The target is a YopX family protein from Vagococcus, with this sequence: MREIKFRGKCILTGDWIYGSLISFDEQCKFIFQGHESASSSTFADLVRNKMVMVEPGSVGQYTGLKDKNGVEIFEGDILCGWIGSHWHSGEDKFEEVVKYDEKTASYNFPAIEVRHGDLRVIGNIFESGEILNDSENPELLETKKSS

The starting binder is a nanobody (VHH) of 126 residues: QVQLVESGGGLVQAGDSLRLSCAASGRTSSIVTMAWFRQAPGKEREFVAAIVTKTGYTYYADSVRGRFTISKDNAKNTVNLRMNSLKSEDTAIYYCAADTSDPYIIFFGPEDYDYWGQGTQVTVSS

Modelled complex:
Amino acid sequence: MREIKFRGKCILTGDWIYGSLISFDEQCKFIFQGHESASSSTFADLVRNKMVMVEPGSVGQYTGLKDKNGVEIFEGDILCGWIGSHWHSGEDKFEEVVKYDEKTASYNFPAIEVRHGDLRVIGNIFESGEILNDSENPELLETKKSS
Amino acid sequence: QVQLVESGGGLVQAGDSLRLSCAASGRTSSIVTMAWFRQAPGKEREFVAAIVTKTGYTYYADSVRGRFTISKDNAKNTVNLRMNSLKSEDTAIYYCAADTSDPYIIFFGPEDYDYWGQGTQVTVSS
């Protein structure tokens, strides 16, 4: 049974919020996190406590698939690994941003390789990486010099 | 608990640029969102722009999007509104406002902001 849910990045905290998407327009979007609250006194209180304004461009739908590590795959995630064979070379490498293609009514990755554990989530396009003086990101220092 | 003081208003010609500043003092660490509102004569205060202090997320009313830029200087506890391509319709008293509650949304109504500055007049002549 496919679970229907969305994620979005809270504009006030930067945390990822998961739940039901409520879209008023292209620039005003909310995620409603929950629906079971025995302590709520009114519907307005429930909405106020469970409805979170999110960055519109961060909104992504759950694909219904998890990678081998159990990580749920959302639109905007970066999938990395190998496709097309169990023999891996540079020509068979896969690294793509998860997108829904309306023309084919499908996502831009093969579900079989996900189920085999050949593809995994390595990040998403919405995360601002921590910028630190670790050797992991030497390009940041050179970029600052050139600009 | 929080005091807000606007500056930078004045008389300019259509097409000019102007920069407003809002200096915050007092318990400024409690501020979640800083916003600019404006009020033209005979009209209600209307939302212009907001900035979230923690994330730096900015939001603009449709009438100013692309022309106005809100920014913050955490070291000086100031929020600036850079107004480019000014139009006569931008003529108003501009108010700085602060939301110190911990909501998950940016409020667009003035009734949800607890602290206000005195306002600064911006007049755009054609």

Nothing here is measured in a lab: the structures are predictions, and each effect is judged from the computed interface. Residues are numbered sequentially along each chain, without an antibody numbering scheme.

The nanobody sits on the target's I11–T13 loop and the strands nearby. From CDR2, T55 lies against that loop and hydrogen bonds to the backbone of target I11, while Y57 touches target I11 and E55. Binder V32 (CDR1), V52 (CDR2) and P103 (CDR3) gather around target L12, and binder Y59 and framework R65 meet target Q27. In CDR3, Y104 rests on target V52 and shares a backbone hydrogen bond with target M53, I105 covers target F30 and M53, and I106 touches target I11. Each step edits the working design, the best binder so far.

Problem 1. What does T55I, in CDR2, do to the complex?

Solution. It is predicted to destabilize it, so the starting design stays. Threonine both touches the target's I11–T13 loop and hydrogen bonds to its backbone. Isoleucine has no hydroxyl for that bond, a plausible cost in this setting, but the variant cannot be placed reliably enough to tell.

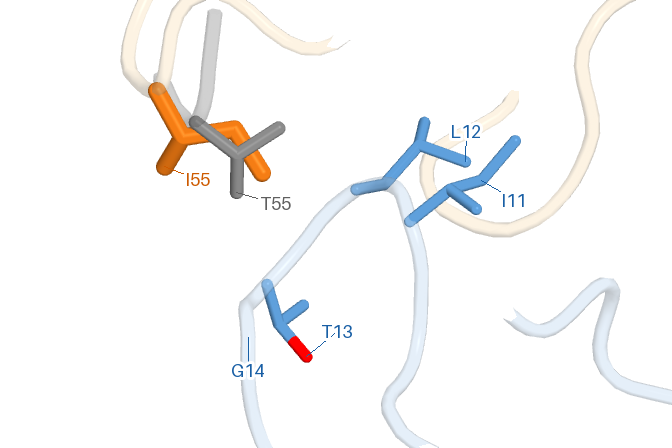
T55I laid onto the earlier pose, with the old side chain gray, the new one orange and target I11, L12, T13 and G14 blue. Each close-up shows one of several predicted models, with close polar atoms joined by dashes; the discussion ignores those that don't recur across predictions.

Problem 2. How does T55H fare at the same position?

Solution. It gives a predicted loss and is dropped. Histidine can form hydrogen bonds, but its ring may not reach the target I11 backbone as threonine's hydroxyl does. With the modelled pose uncertain, this remains a guess.

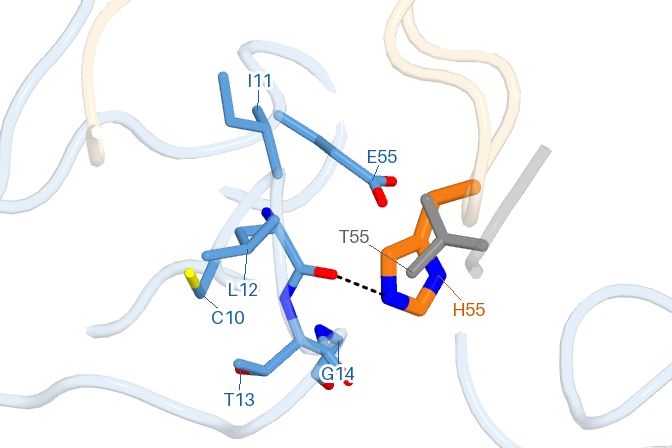
T55H beside target C10 through G14 and E55.

Problem 3. What follows from V52T in the binder's CDR2?

Solution. This edit is predicted to stabilize the complex and joins the working design. Threonine, nearly the same shape as valine, keeps the contact with target L12 and adds a hydrogen bond to the backbone of target I11. That bond probably explains the gain, even though binder T55 stops touching L12.

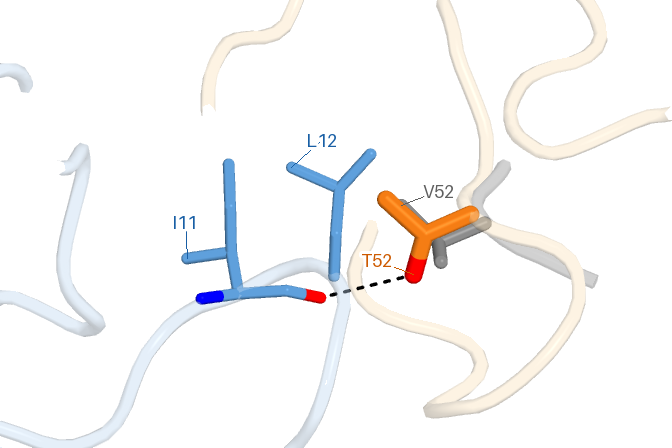
V52T with target I11 and L12.

Problem 4. Does K54L, which removes a charge from CDR2, make a difference?

Solution. The prediction is about the same, and K54 stays. Both side chains lie against target T13, and in the variant binder T55 regains target L12. The T13 contact apparently has little need of lysine's charge.

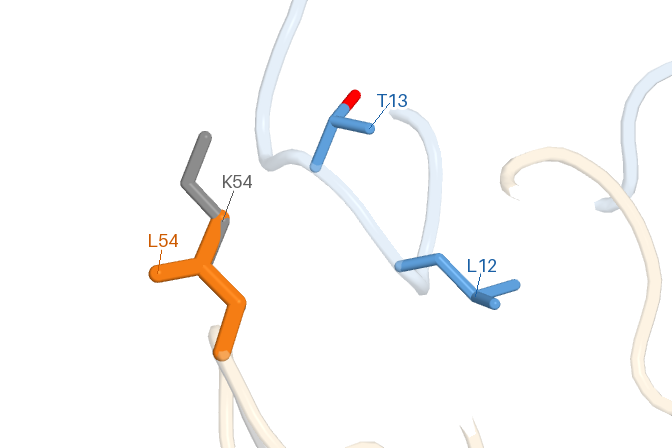
K54L near target L12 and T13.

Problem 5. In CDR3, what is the effect of I106L?

Solution. Predicted stability hardly moves, so I106 remains. Either isomer touches target I11, suggesting some tolerance for how the hydrophobic side chain branches. A new hydrogen bond from binder Y57 to the backbone of target Q27 brings no evident benefit.

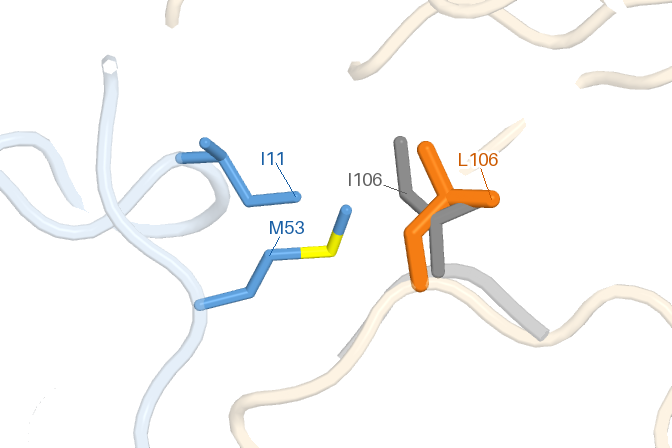
I106L with target I11 and M53.

Problem 6. What happens when CDR2 takes K54N + T55I?

Solution. The result is a large predicted loss, and neither edit is kept. In the working design, K54 touches target T13 and T55 hydrogen bonds to target I11. Isoleucine cannot supply that bond, but the variant has no dependable pose, and the loss cannot be divided between the edits.

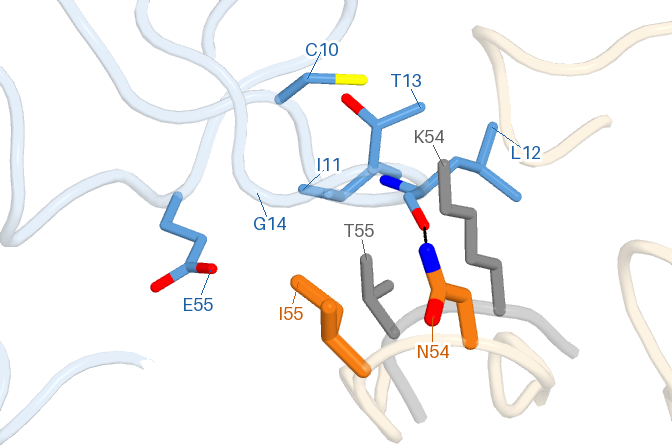
K54N + T55I beside target C10 through G14 and E55.

Problem 7. How does the complex respond to Y104F in CDR3?

Solution. The step is neutral in the prediction, and Y104 is retained. Phenylalanine preserves the packing against target V52 and the backbone hydrogen bond with target M53. The tyrosine hydroxyl therefore seems dispensable.

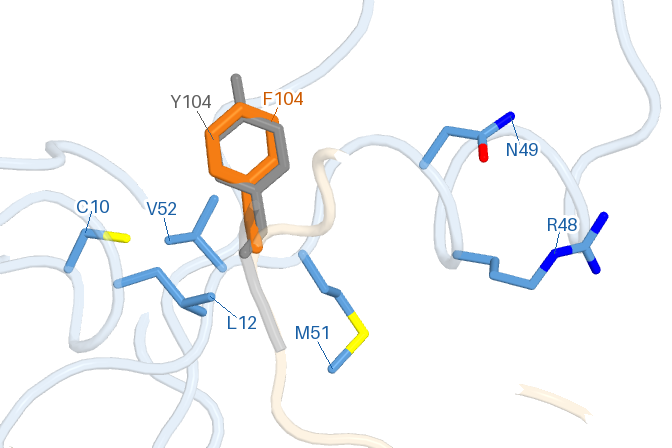
Y104F among target C10, L12, R48, M51 and V52.

Problem 8. What comes of T55I + P103Y, spanning CDR2 and CDR3?

Solution. The pair is predicted to stabilize the complex greatly, and both edits are carried forward. Where proline only grazes target L12, Y103 reaches the target's helical V47 and R48 and hydrogen bonds to R48. Binder D102 gains a salt bridge to that arginine, and binder Y104 picks up target C10. I55 gives up threonine's hydrogen bond but spreads along target I11 through G14, while binder K54 leaves target T13.

The earlier losses with T55I make the new helix contacts the likelier source of the gain. Still, P103Y is not tested alone, so the credit belongs to the pair.

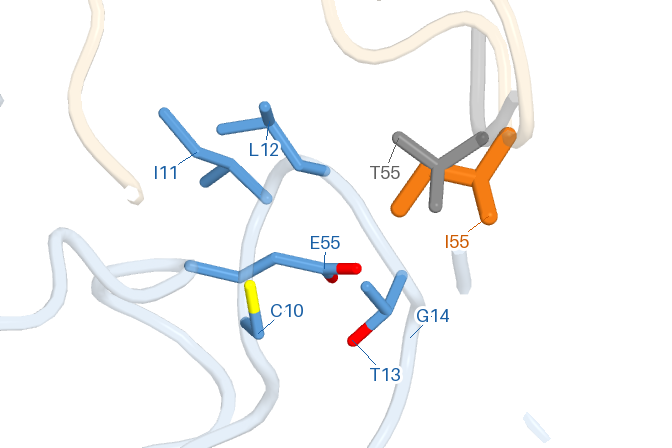
T55I with target C10 through G14 and E55.

Problem 9. What does Y104T, a smaller side chain in CDR3, do?

Solution. A predicted loss follows, leaving Y104 in place. The backbone hydrogen bond with target M53 survives, but threonine touches target L12 in place of target C10 and V52. Since phenylalanine is tolerated in step 7, the reach of an aromatic ring is probably what counts.

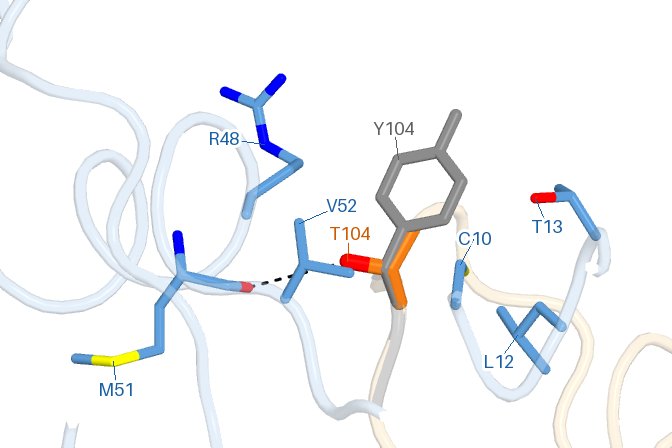
Y104T among target C10, L12, T13 and V52.

Problem 10. How does Y103I, also in CDR3, compare with the working design?

Solution. It is predicted to destabilize the complex and is set aside. Isoleucine still touches target R48, but loses the hydrogen bond to it and the contact with target V47. Binder D102 also loses its salt bridge, suggesting that tyrosine helps hold the arginine and aspartate together.

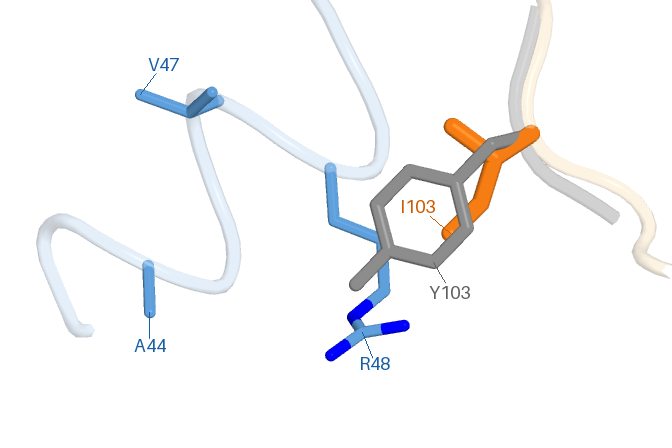
Y103I near target A44, V47 and R48.

Problem 11. What if T52V returns this CDR2 position to its starting residue?

Solution. The predicted loss is large, and T52 stays. Threonine lies against target I11 and L12 and hydrogen bonds to the I11 backbone, whereas the valine variant has no reliable placement. Because the edit simply swaps a hydroxyl for a methyl group, that bond looks like an anchor.

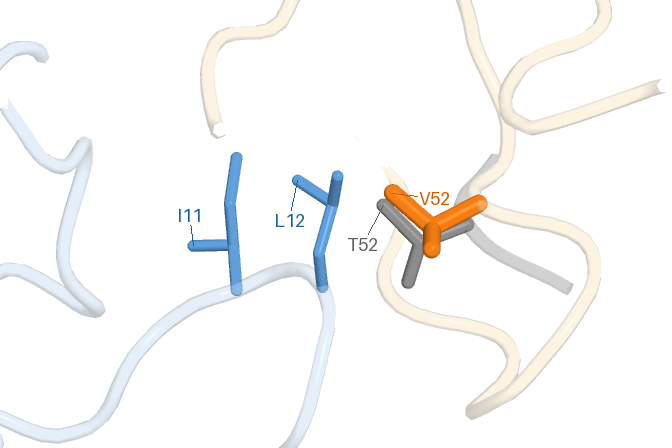
T52V with target I11 and L12.

Problem 12. What results from I105F, which puts another ring into CDR3?

Solution. It brings a predicted gain and enters the working design. Phenylalanine keeps isoleucine's contacts with target F30 and M53 and extends to target V47 and M51. The larger side chain probably fills this hydrophobic patch more completely, outweighing the contact lost between binder Y104 and target C10.

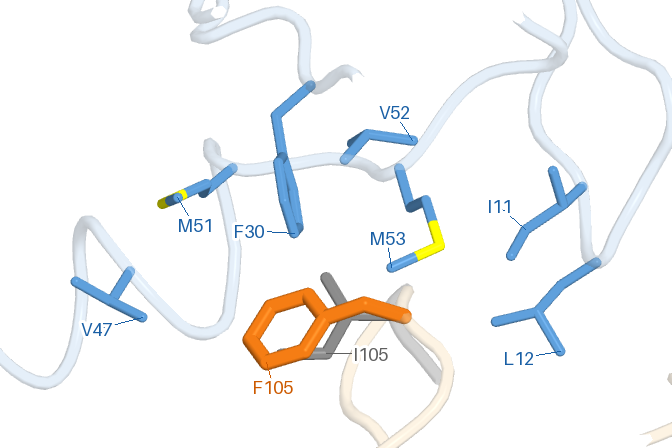
I105F among target F30, V47, M51 and M53.

Problem 13. How does I55T + Y57R in CDR2 turn out?

Solution. The pair is predicted to destabilize the complex severely and is discarded. T55 recovers its hydrogen bond to target I11 but loses target G14. R57 keeps target I11 yet loses target E55, despite their opposite charges. Binder V32, Y59 and F105 also part from target L12, Q27 and M53, respectively. The wider fit seems disturbed, though neither edit can be blamed alone.

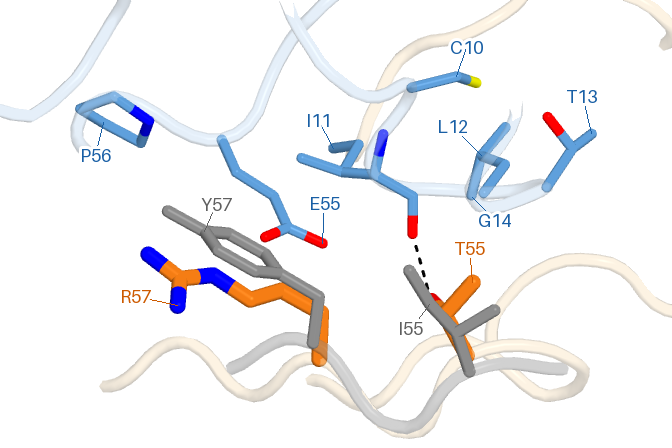
I55T + Y57R beside target C10 through G14, E55 and P56.

Problem 14. What does the CDR2 edit Y57I do by itself?

Solution. It yields a predicted loss, so Y57 is kept. Isoleucine touches target I11 and E55 just as tyrosine does, so its own contacts do not explain the result. Elsewhere, binder V32, I55 and F105 lose target L12, G14 and M53, respectively, while binder Y59 gains target I11 and binder F108 gains M53. Tyrosine may help set how the whole nanobody sits.

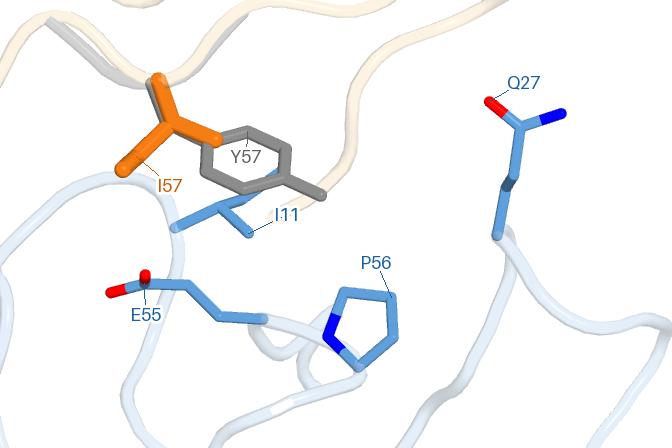
Y57I with target I11, Q27, E55 and P56.

Problem 15. What is the outcome of T52I + F108V, in CDR2 and CDR3?

Solution. Together they cause a large predicted loss, and the working design stands. The edits remove the hydroxyl that bonds to target I11 and the ring that rests on target C28, and the new pose is too uncertain to read. Step 11 makes the hydroxyl a suspect, but F108V may contribute too.

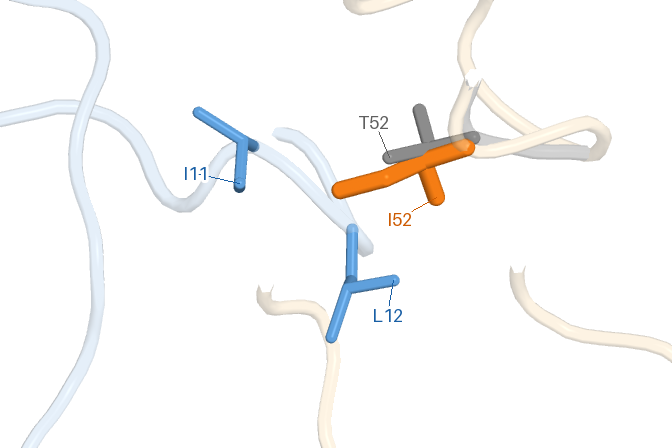
T52I laid onto the earlier pose, with target I11 and L12.

Problem 16. Where does Y103Q + F105M in CDR3 lead?

Solution. The pair is predicted to destabilize the complex and is not adopted. Q103 touches target R48 without hydrogen bonding to it, and binder D102 loses its salt bridge. M105 holds target F30 and M53 but misses target V47 and M51. New contacts from binder Y57 to target P56, and from binder Y104 to target C10 and T13, apparently do not compensate. Flexible chains may fit here less well than rings, though the two effects are not separated.

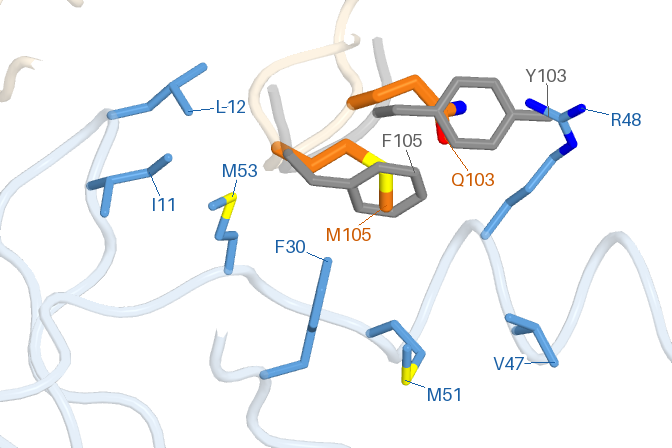
Y103Q + F105M among target F30, V47, R48, M51 and M53.

The best design overall carries V52T + T55I + P103Y + I105F. It shows a large predicted gain over the start, with moderate confidence in its modelled interface. Its sequence is: QVQLVESGGGLVQAGDSLRLSCAASGRTSSIVTMAWFRQAPGKEREFVAAITTKIGYTYYADSVRGRFTISKDNAKNTVNLRMNSLKSEDTAIYYCAADTSDYYFIFFGPEDYDYWGQGTQVTVSS

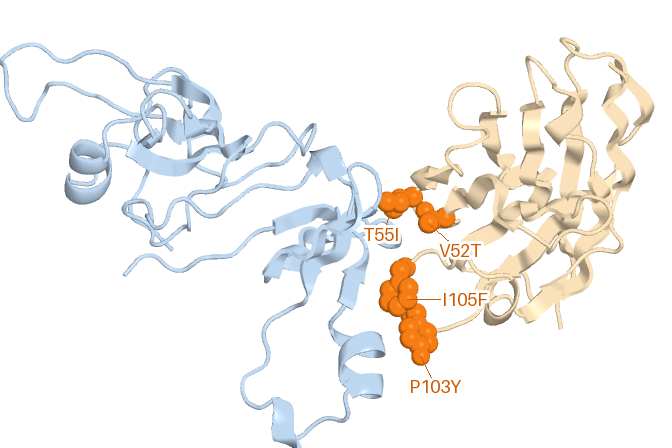
The whole final complex, with the target pale blue, the binder pale orange and the side chains that differ from the start as orange spheres.

The predictions favor a binder that holds the target's I11–G14 loop with CDR2 while CDR3 reaches the neighboring helix and strands. At the loop, they favor threonine at binder position 52, bonded to the target I11 backbone, and tyrosine at 57. Binder position 55 depends on context: isoleucine covers the loop broadly, but is part of a gain only alongside Y103.

In CDR3, they favor tyrosine at 103, engaging target R48 together with binder D102, an aromatic ring at 104 against target V52, and phenylalanine at 105 in the patch formed by target F30, V47, M51 and M53. Leucine is tolerated at binder positions 54 and 106, without predicted benefit. The changes to avoid are removing the hydroxyl at binder position 52 and trading the rings at 57, 103, 104 or 105 for the nonaromatic side chains tried here.